# Swapping residues in an antibody against an HTH hxlR-type protein

The target is an HTH hxlR-type domain-containing protein from the Terrabacteria group.

Target sequence: MVIIYILSEGTLRFSEIRRRLPHITEANLTKDLRMLERYGVIHREVYPAVPPKVEYSLTEMGKDVLPILNSINNWAKNRGCCKSRIRIATSSTS

Starting Fv, with heavy (HC) and light (LC) chains each numbered sequentially: VH: EVQLVESGGGLVQPGRSLKLSCLASGSTFSVYPMKWIRQAPGKGLEWVASITIFDDETYYADTVKGRFTISRDNARNTLYLQMTSLRSEDTALYYCAAVNIRLKYPTLGFWGPGTVVTVSS VL: EIVLTQSPTTMAASPGEKVTLNCLASSSVSRITWYQQKSGASPKLWIYGTSNLASGVPNRFSGSGSGTSYSLAISSMEAEDVATYYCLHYSASLPLTFGAGTKLELK

Here is the predicted structure of the unmutated complex.
């Protein structure tokens, strides 16, 4: 999941994530973030402000997936299938 | 814990080129976002360049854009900074730094000792 | 782009004295990181996420702030605290911005 890679670099707002994924719709990004939050891969934090500030970060489970994703991505690159990064659905381990 | 050691610094004349290396050990290099940070003598810290772990996207400070190239070789656990068209204002101690992704709020958590670059006639 | 203004530029404190170092952001940020740098050494992560002490940092240090105003405090100055302290706004998607530093000296 490319979202996990993006959040590995730090905590981001929705618009900052979307900027890294220029072809994703707002609706699809919202759906993916909700799914990742529900599975415990990401954390969503809401701060009281006008307008409300919302941030996304990796949980410990989300960070644990990174070496696995990186190994799969490197395997795919070594076999010459490098035009697109492998997008792997995150799995629940809970 | 990742340990970082820079090398390749030296004294060069303006307009010349220099390539810095940063060797990582102790952890899987490919999972760390990496940065070059520099510090001119008696001055503060300045971000120079960044490379991501996905697609190896690169970002540069305006002061070095077009002249410096950051790259990484995950098989050799090495980060590079290729510097060209060097100027006297590039004189600094160059640090290799890695993001500590295990922190609740990731930030630069691992630093090397730095390598000195002096650009002078 | 975010500009961080650290104040004071230089500060002296006696042993046991309470110390406060300030970091002002040009616009609202979510968090500030602090680094300690001793003469001749690499920067060390000191405080991250505004208020979390890095491993090995004495409990006399604390961090606080929100919006544009952030601070690092030492409840009781010790000689080993002599260093330059830098604040950082870390963002995965933006250029990294360091403050110019505050040099803390023993009076």
């Amino acid at each position: 999941m490319v979202i996990i890679y993006i959040l590995s670099e730090g905590t981001l707002r929705f618009s900052e994530i979307r900027r890294r994924l220029p072809h994703i719709t707002e609706a699809n990004l919202t759906k993916d973030l909700r799914m990742l939050e529900r599975y415990g891969v990401i954390h969503r934090e809401v701060y009281p402000a006008v307008p409300p500030k919302v941030e996304y970060s990796l949980t410990e489970m989300g960070k644990d997936v990174l070496p696995i994703l990186n190994s799969i991505n490197n395997w795919a690159k070594n076999r010459g299938c490098c035009k697109s990064r492998i997008r792997i659905a995150t799995s629940s381990t809970s | 814990e990742v340990q970082l050691v820079e090398s390749g610094g030296g004294l060069v004349q303006p307009g010349r080129s220099l390539k810095l290396s940063c060797l990582a050990s102790g952890s899987t290099f490919s999972v760390y976002p990496m940065k070059w940070i520099r510090q001119a003598p008696g001055k503060g810290l300045e971000w120079v360049a960044s490379i991501t772990i996905f697609d190896d996207e690169t970002y540069y400070a305006d002061t070095v854009k077009g002249r410096f190239t950051i790259s990484r070789d995950n098989a050799r656990n090495t980060l590079y900074l290729q510097m060209t068209s060097l100027r006297s204002e590039d004189t600094a101690l160059y640090y290799c730094a890695a993001v500590n992704i295990r922190l609740k709020y990731p930030t630069l958590g691992f630093w090397g000792p730095g390598t000195v670059v002096t650009v002078s006639s | 782009e975010i500009v961080l203004t650290q104040s004071p530029t230089t500060m002296a404190a006696s042993p046991g004295e309470k110390v406060t170092l300030n970091c002002l952001a040009s616009s609202s940020v979510s968090r500030i990181t602090w680094y300690q740098q001793k003469s001749g050494a690499s920067p060390k992560l000191w405080i991250y996420g505004t208020s979390n002490l890095a491993s090995g940092v004495p409990n006399r240090f604390s961090g606080s702030g929100s919006g544009t105003s952030y601070s690092l405090a030492i409840s009781s100055m010790e000689a080993e605290d002599v260093a330059t302290y830098y604040c950082l706004h870390y963002s995965a998607s933006l250029p990294l911005t360091f403050g110019a530093g505050t040099k803390l000296e023993l009076k």

Every structure and outcome here is computed, with each verdict resting on how a modelled interface scores rather than on an experiment.

## Step 1: HC R102->T and LC S91->G, A92->G, S93->D

HC R102 forms salt bridges with target E60 and D64 and rests against K63. LC S91 grazes target E16, LC A92 contacts E9, G10 and L12, and LC S93 hydrogen-bonds to E16. What happens when all four change?

Prediction: Binding is much weaker, and the model cannot place the antibody reliably. Losing the salt bridges and putting an acid near target E16 could both contribute.

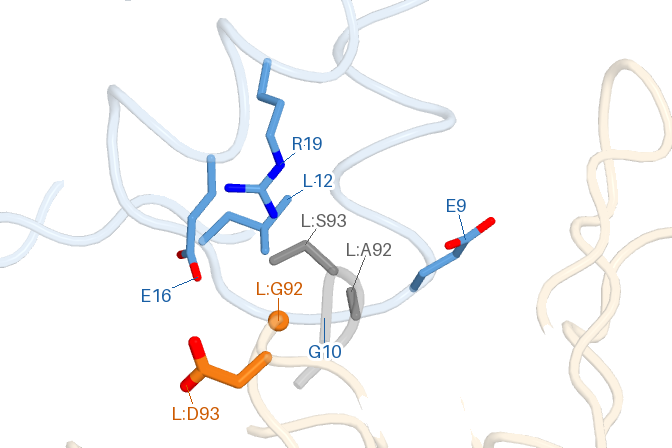
LC A92->G and S93->D, overlaid on the earlier pose near target E9, L12 and E16, with old side chains gray, new ones orange and target residues blue. The close-ups each come from a single predicted structure, whose polar contacts are dashed; only those that persist from model to model count as bonds in the text.

## Step 2: HC I53->L

HC I53 lies against target Y5. Does moving its branch point matter?

Prediction: Binding is essentially unchanged, so the baseline stays. Leucine keeps the contact, and HC F54 picks up target N73. Either hydrophobic shape seems to suit the tyrosine ring.

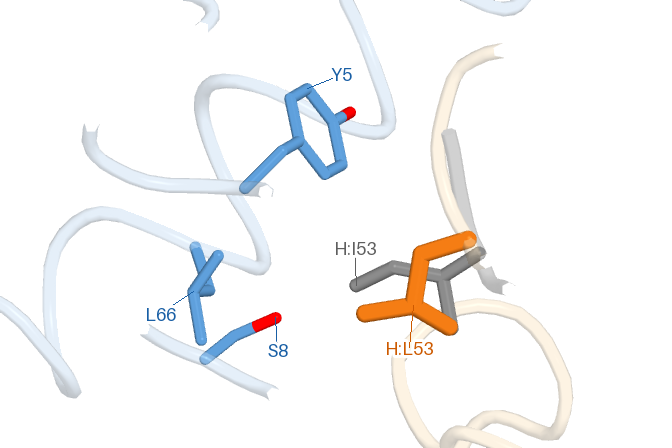
HC I53->L beside target Y5, S8 and L66.

## Step 3: HC T52->N and LC A92->D, S93->G

HC T52 and LC A92 both touch target E9, while LC S93 bonds to E16. How do these replacements fare?

Prediction: Affinity decreases, with no dependable pose to inspect. An aspartate near target E9 may be repelled, though the swaps cannot be separated.

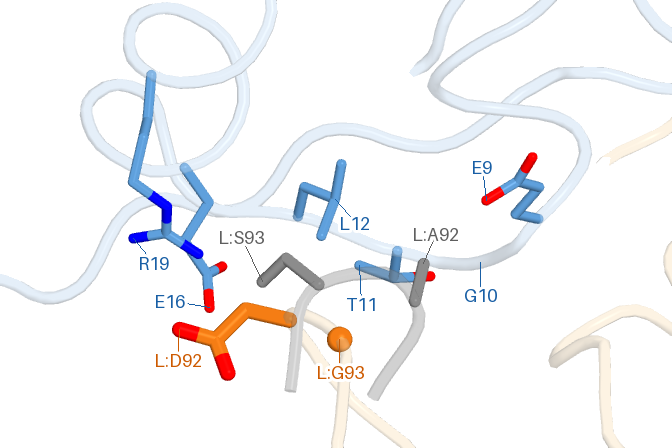
LC A92->D and S93->G, overlaid on the earlier pose near target E9, L12 and E16.

## Step 4: HC I101->Y

HC I101, in CDR-H3, hydrogen-bonds to target K63 through its backbone. What does an aromatic side chain do here?

Prediction: Affinity increases, and this becomes the baseline. Tyrosine lies against target S8, K63 and L66, and HC I53 now reaches L66 too. The broad ring probably covers the leucine and the lysine's hydrocarbon stem better than isoleucine can.

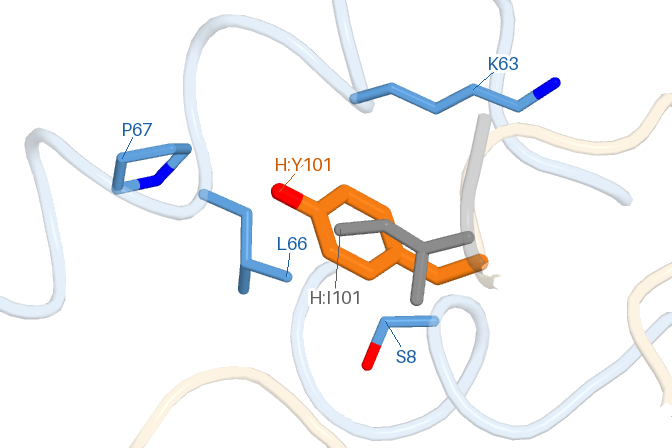
HC I101->Y among target S8, K63 and L66.

## Step 5: HC I53->L, V99->I and LC P95->R

HC I53 contacts target Y5 and L66, HC V99 brushes S8 and E9, and LC P95 has no lasting target contact. What does this trio do?

Prediction: The swaps stabilize the complex, and all three carry forward. None adds a direct contact, and HC L53 keeps only Y5. Elsewhere, LC A92 gains target E16 and LC L94 gains R20, while HC E57 loses its R20 salt bridge and two contacts with E9 disappear. The loops may have resettled, but the cause is unclear.

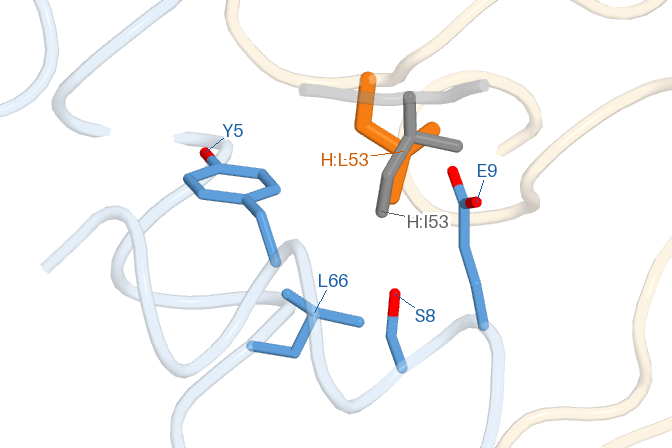
HC I53->L near target Y5 and L66.

## Step 6: HC I99->V, Y101->I and LC A92->S

HC I99 skims target S8 and E9, HC Y101 covers S8, K63 and L66, and LC A92 touches E16. How do two reversions and a serine compare?

Prediction: Binding is sharply reduced. HC I101 retains only S8, and HC R102 loses its backbone bond to target K63. A new hydrogen bond from LC S92 to target R19 and a salt bridge from HC D56 to K77 apparently cannot compensate.

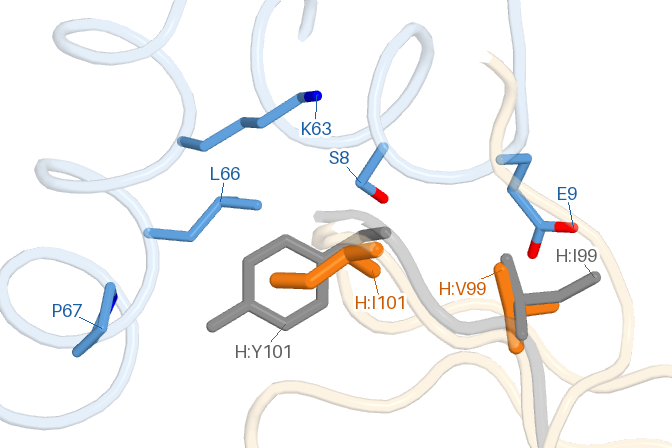
HC Y101->I and I99->V near target S8, E9, K63 and L66.

## Step 7: LC Y90->K

LC Y90 leans on target E9 and hydrogen-bonds to it. What does a positive charge do beside this acid?

Prediction: The design scores about level, and the baseline stands. Lysine bonds to the E9 backbone without forming a salt bridge. HC S30 and F54 gain hydrogen bonds, to no net benefit.

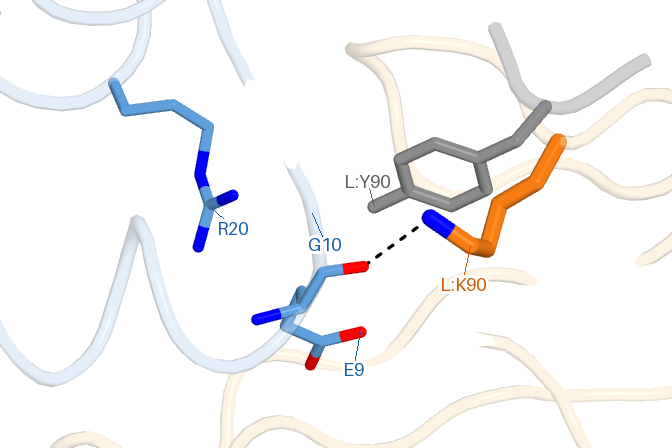
LC Y90->K near target E9 and G10.

## Step 8: HC Y101->S

HC Y101 spans target S8, K63 and L66. What if a small side chain carries the hydroxyl?

Prediction: Binding is weaker. Serine touches S8 and bonds to its backbone, but no longer reaches K63 or L66, which likely explains the loss.

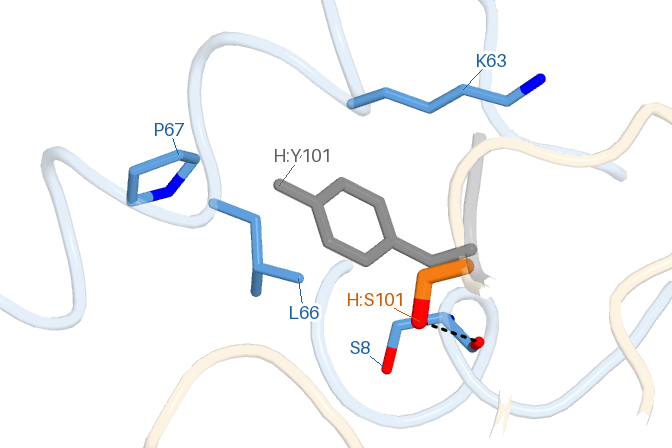
HC Y101->S beside target S8, K63 and L66.

## Step 9: HC Y101->I

The same HC tyrosine sits against target S8, K63 and L66. How does isoleucine do as the only swap?

Prediction: Affinity decreases steeply. Isoleucine only grazes those residues, and HC R102 again loses its backbone bond to K63. This swap alone could account for step 6. Since serine costs less, size is not everything: branching near the backbone may also disturb the loop.

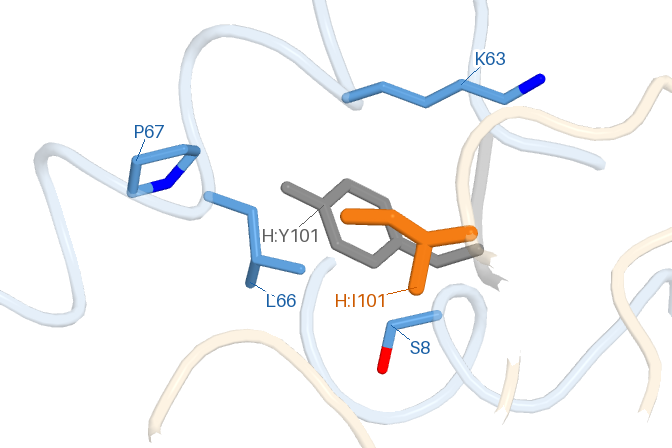
HC Y101->I beside target S8, K63 and L66.

## Step 10: HC T28->N, I51->N and LC R31->H

HC T28 and I51 lightly touch target N70 and E9, respectively, and LC R31 forms a salt bridge with E55. What follows from swapping all three?

Prediction: The variant is inferior by the score. HC N28 still grazes N70, HC N51 loses contact, and LC H31 merely brushes target T11 and E55. The missing salt bridge is a plausible cause, as histidine is shorter and mostly neutral.

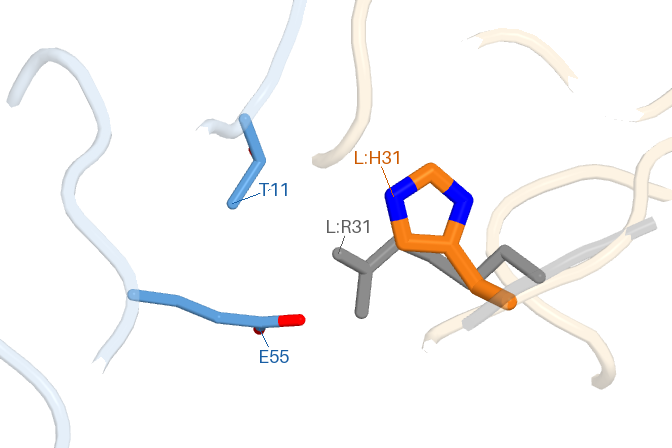
LC R31->H near target T11 and E55.

## Step 11: HC L53->I, Y101->F and LC S30->G

HC L53 contacts target Y5, HC Y101 covers S8, K63 and L66, and LC S30 hydrogen-bonds to K53. How much do these modest changes matter?

Prediction: Together they destabilize the complex. HC I53 adds target L66, but HC F101 loses K63, LC G30 loses K53, and HC R102 gives up its E60 salt bridge. Either missing hydroxyl might matter.

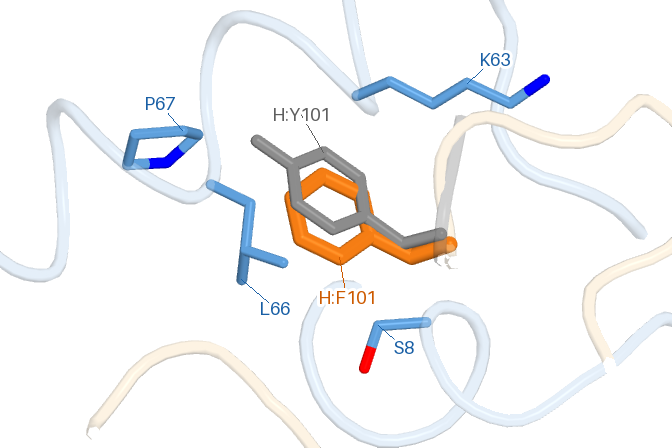
HC Y101->F among target S8, K63 and L66.

## Step 12: HC T28->L, T52->S, F54->N

HC T28 skims target N70, HC T52 skims E9 and R20, and HC F54 rests on V2 and Y5. What does this combination change?

Prediction: Affinity holds about steady, and the baseline remains. HC L28 meets target P67, HC S52 stays in light contact, HC N54 shifts to R85, and HC E57 regains its R20 salt bridge. These gains may offset the lost ring.

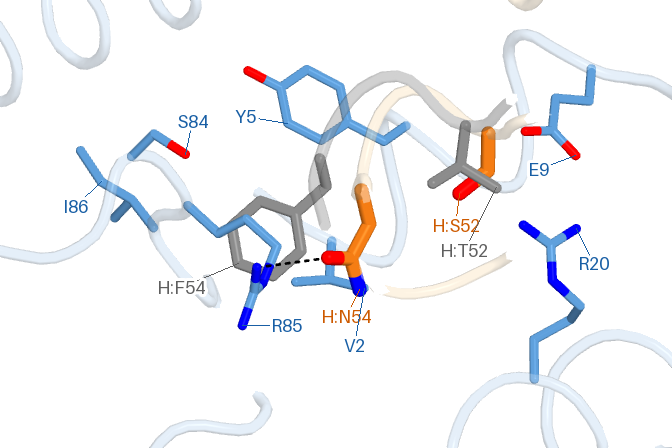
HC F54->N and T52->S near target V2, Y5, E9 and R85.

## Step 13: HC S30->F, F54->W and LC L94->F

HC S30 hydrogen-bonds to target N70, HC F54 contacts V2 and Y5, and LC L94 touches E9 and R20. What does added aromatic bulk do?

Prediction: Binding is reduced. HC F30 bonds to N70 through its backbone, HC W54 adds target N73, and LC F94 keeps only R20. Most contacts survive, so they offer no clear explanation.

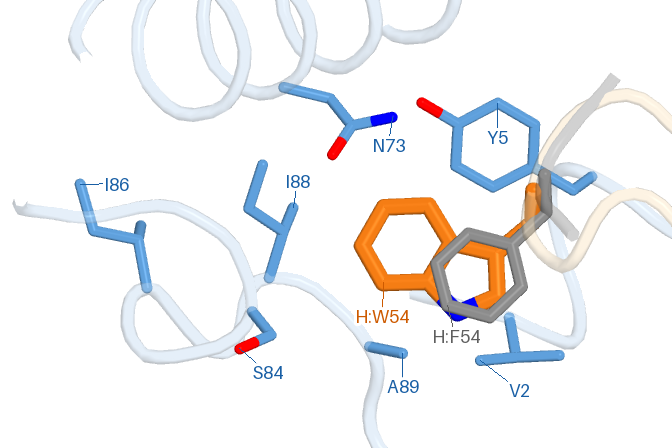
HC F54->W near target V2, Y5 and N73.

## Step 14: HC M34->Q, L53->M, Y105->F and LC Y90->H

HC M34 has no regular target contact, HC L53 touches target Y5, HC Y105 brushes T11 and Y47, and LC Y90 bonds to E9. Where do these four swaps lead?

Prediction: The design is superior by the score and becomes the baseline. HC M53 reaches target Y5 and L66 and makes a backbone bond to E9. HC Q34 and LC H90 graze E9, and HC F105 grazes T11. Methionine's flexible reach may help, but its share is not isolated.

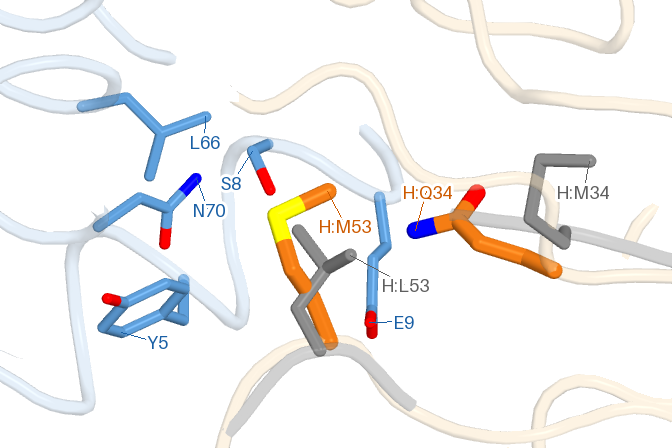
HC L53->M and M34->Q near target Y5, E9 and L66.

## Step 15: HC Y32->H

HC Y32 lies on target N70 and hydrogen-bonds to N74. What does a smaller ring do?

Prediction: Binding is about the same, and tyrosine stays. Histidine holds neither contact, suggesting that they contribute little.

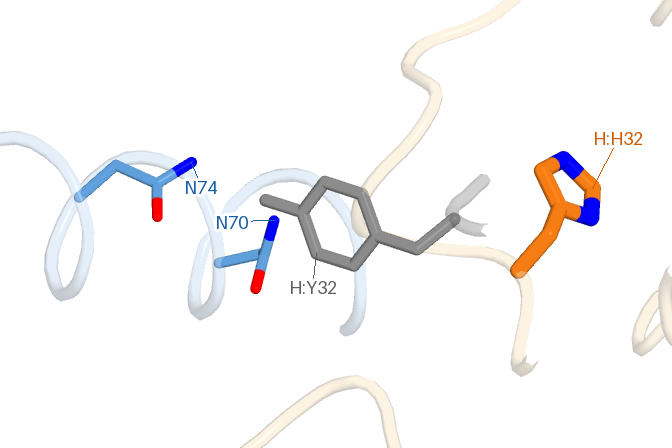
HC Y32->H near target N70 and N74.

## Step 16: HC Y32->F, Y101->K and LC R31->T

HC Y32 meets target N70 and N74, HC Y101 covers S8, K63 and L66, and LC R31 pairs with E55 while sitting near K53. What comes of moving the positive charges around?

Prediction: Affinity falls heavily, and the pose is too uncertain to read. A lysine facing target K63 and the removal of the E55 partner are both suspects.

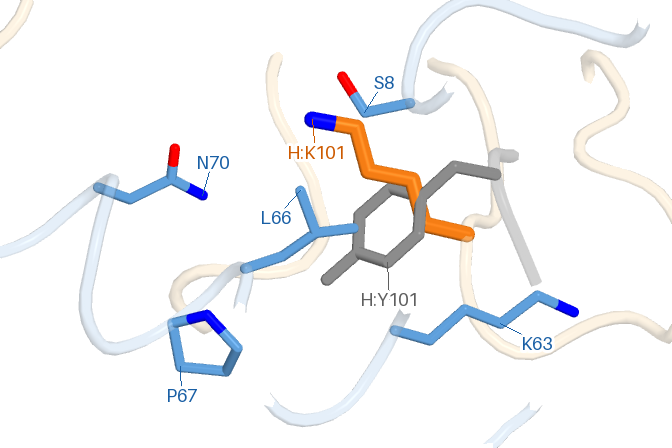
HC Y101->K near target S8, K63 and L66.

## Step 17: HC D56->E, Y101->Q, R102->I

HC D56 just reaches target K77, HC Y101 spans S8, K63 and L66, and HC R102 contacts K63 and pairs with D64. How does this set compare?

Prediction: The complex is strongly destabilized. HC E56 gains a salt bridge to K77, but HC Q101 loses K63 and HC I102 keeps only a backbone bond to it. The weakened grip around K63 and D64 probably outweighs the new pair.

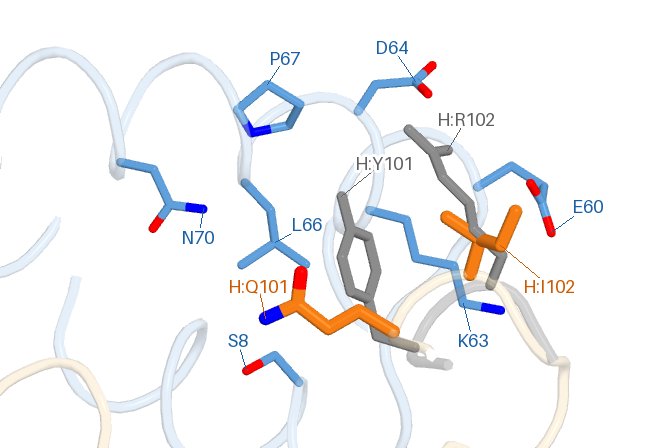
HC Y101->Q and R102->I near target K63, D64 and L66.

## Step 18: HC T52->V, M53->S and LC S30->D

HC T52 brushes target E9 and R20, HC M53 contacts Y5, L66 and E9, and LC S30 grazes K53 and E55. What is the net effect?

Prediction: Binding is stronger, and all three swaps are kept. LC D30 forms salt bridges with target R13 and K53, despite nearby E16 and E55. HC V52 stays in light contact and HC S53 keeps only Y5, while HC V31 and P33 regain target N70 and E9. The new charge pairs are an appealing explanation, though untested alone.

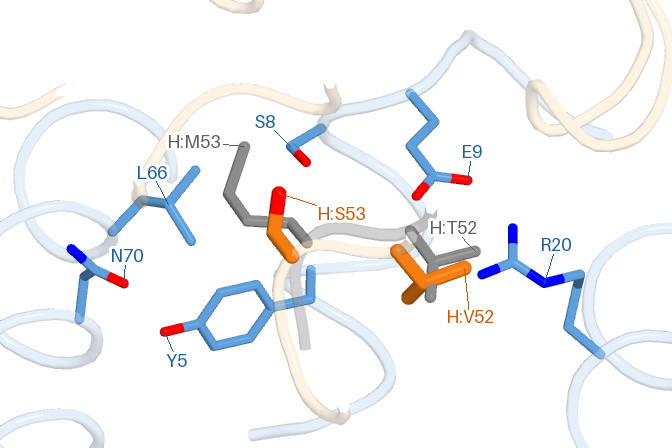
HC M53->S and T52->V near target Y5, E9 and L66.

## The best design

Step 18 gives the best design overall, with a confidently modelled interface and much stronger predicted binding than the start. It carries HC M34->Q, T52->V, I53->S, V99->I, I101->Y and Y105->F, plus LC S30->D, Y90->H and P95->R.

Its sequence: VH: EVQLVESGGGLVQPGRSLKLSCLASGSTFSVYPQKWIRQAPGKGLEWVASIVSFDDETYYADTVKGRFTISRDNARNTLYLQMTSLRSEDTALYYCAAINYRLKFPTLGFWGPGTVVTVSS VL: EIVLTQSPTTMAASPGEKVTLNCLASSSVDRITWYQQKSGASPKLWIYGTSNLASGVPNRFSGSGSGTSYSLAISSMEAEDVATYYCLHHSASLRLTFGAGTKLELK

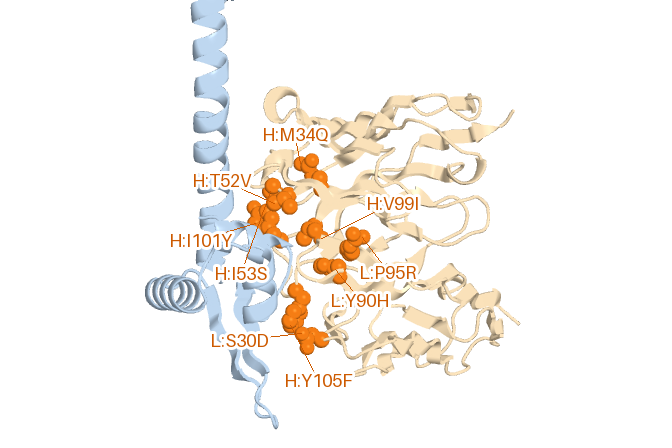
The whole final complex, with the target pale blue, the binder pale orange and side chains that differ from the start as orange spheres.

## What this target wants

The predictions most clearly favor tyrosine at HC 101, covering target S8, K63 and L66. Isoleucine and serine each do worse there, as does every combination that removes the tyrosine.

They also favor matched charges: HC R102 against target D64, LC R31 against E55, and LC D30 against R13 and K53. The evidence for these comes from grouped swaps, so it is less direct.

HC S30 supplies hydrogen bonds to target N70 and N74, and HC F54 covers V2 and Y5, although one combination replaces it at no predicted cost. HC 53 touches target Y5 with several kinds of side chain, and HC 32 and LC 90 each tolerate a swap.

The predictions argue against giving up the CDR-H3 contacts around target K63. More tentatively, they disfavor acids at LC 92 or 93, near target E9 and E16, and adding aromatic bulk at HC 30, HC 54 and LC 94 together.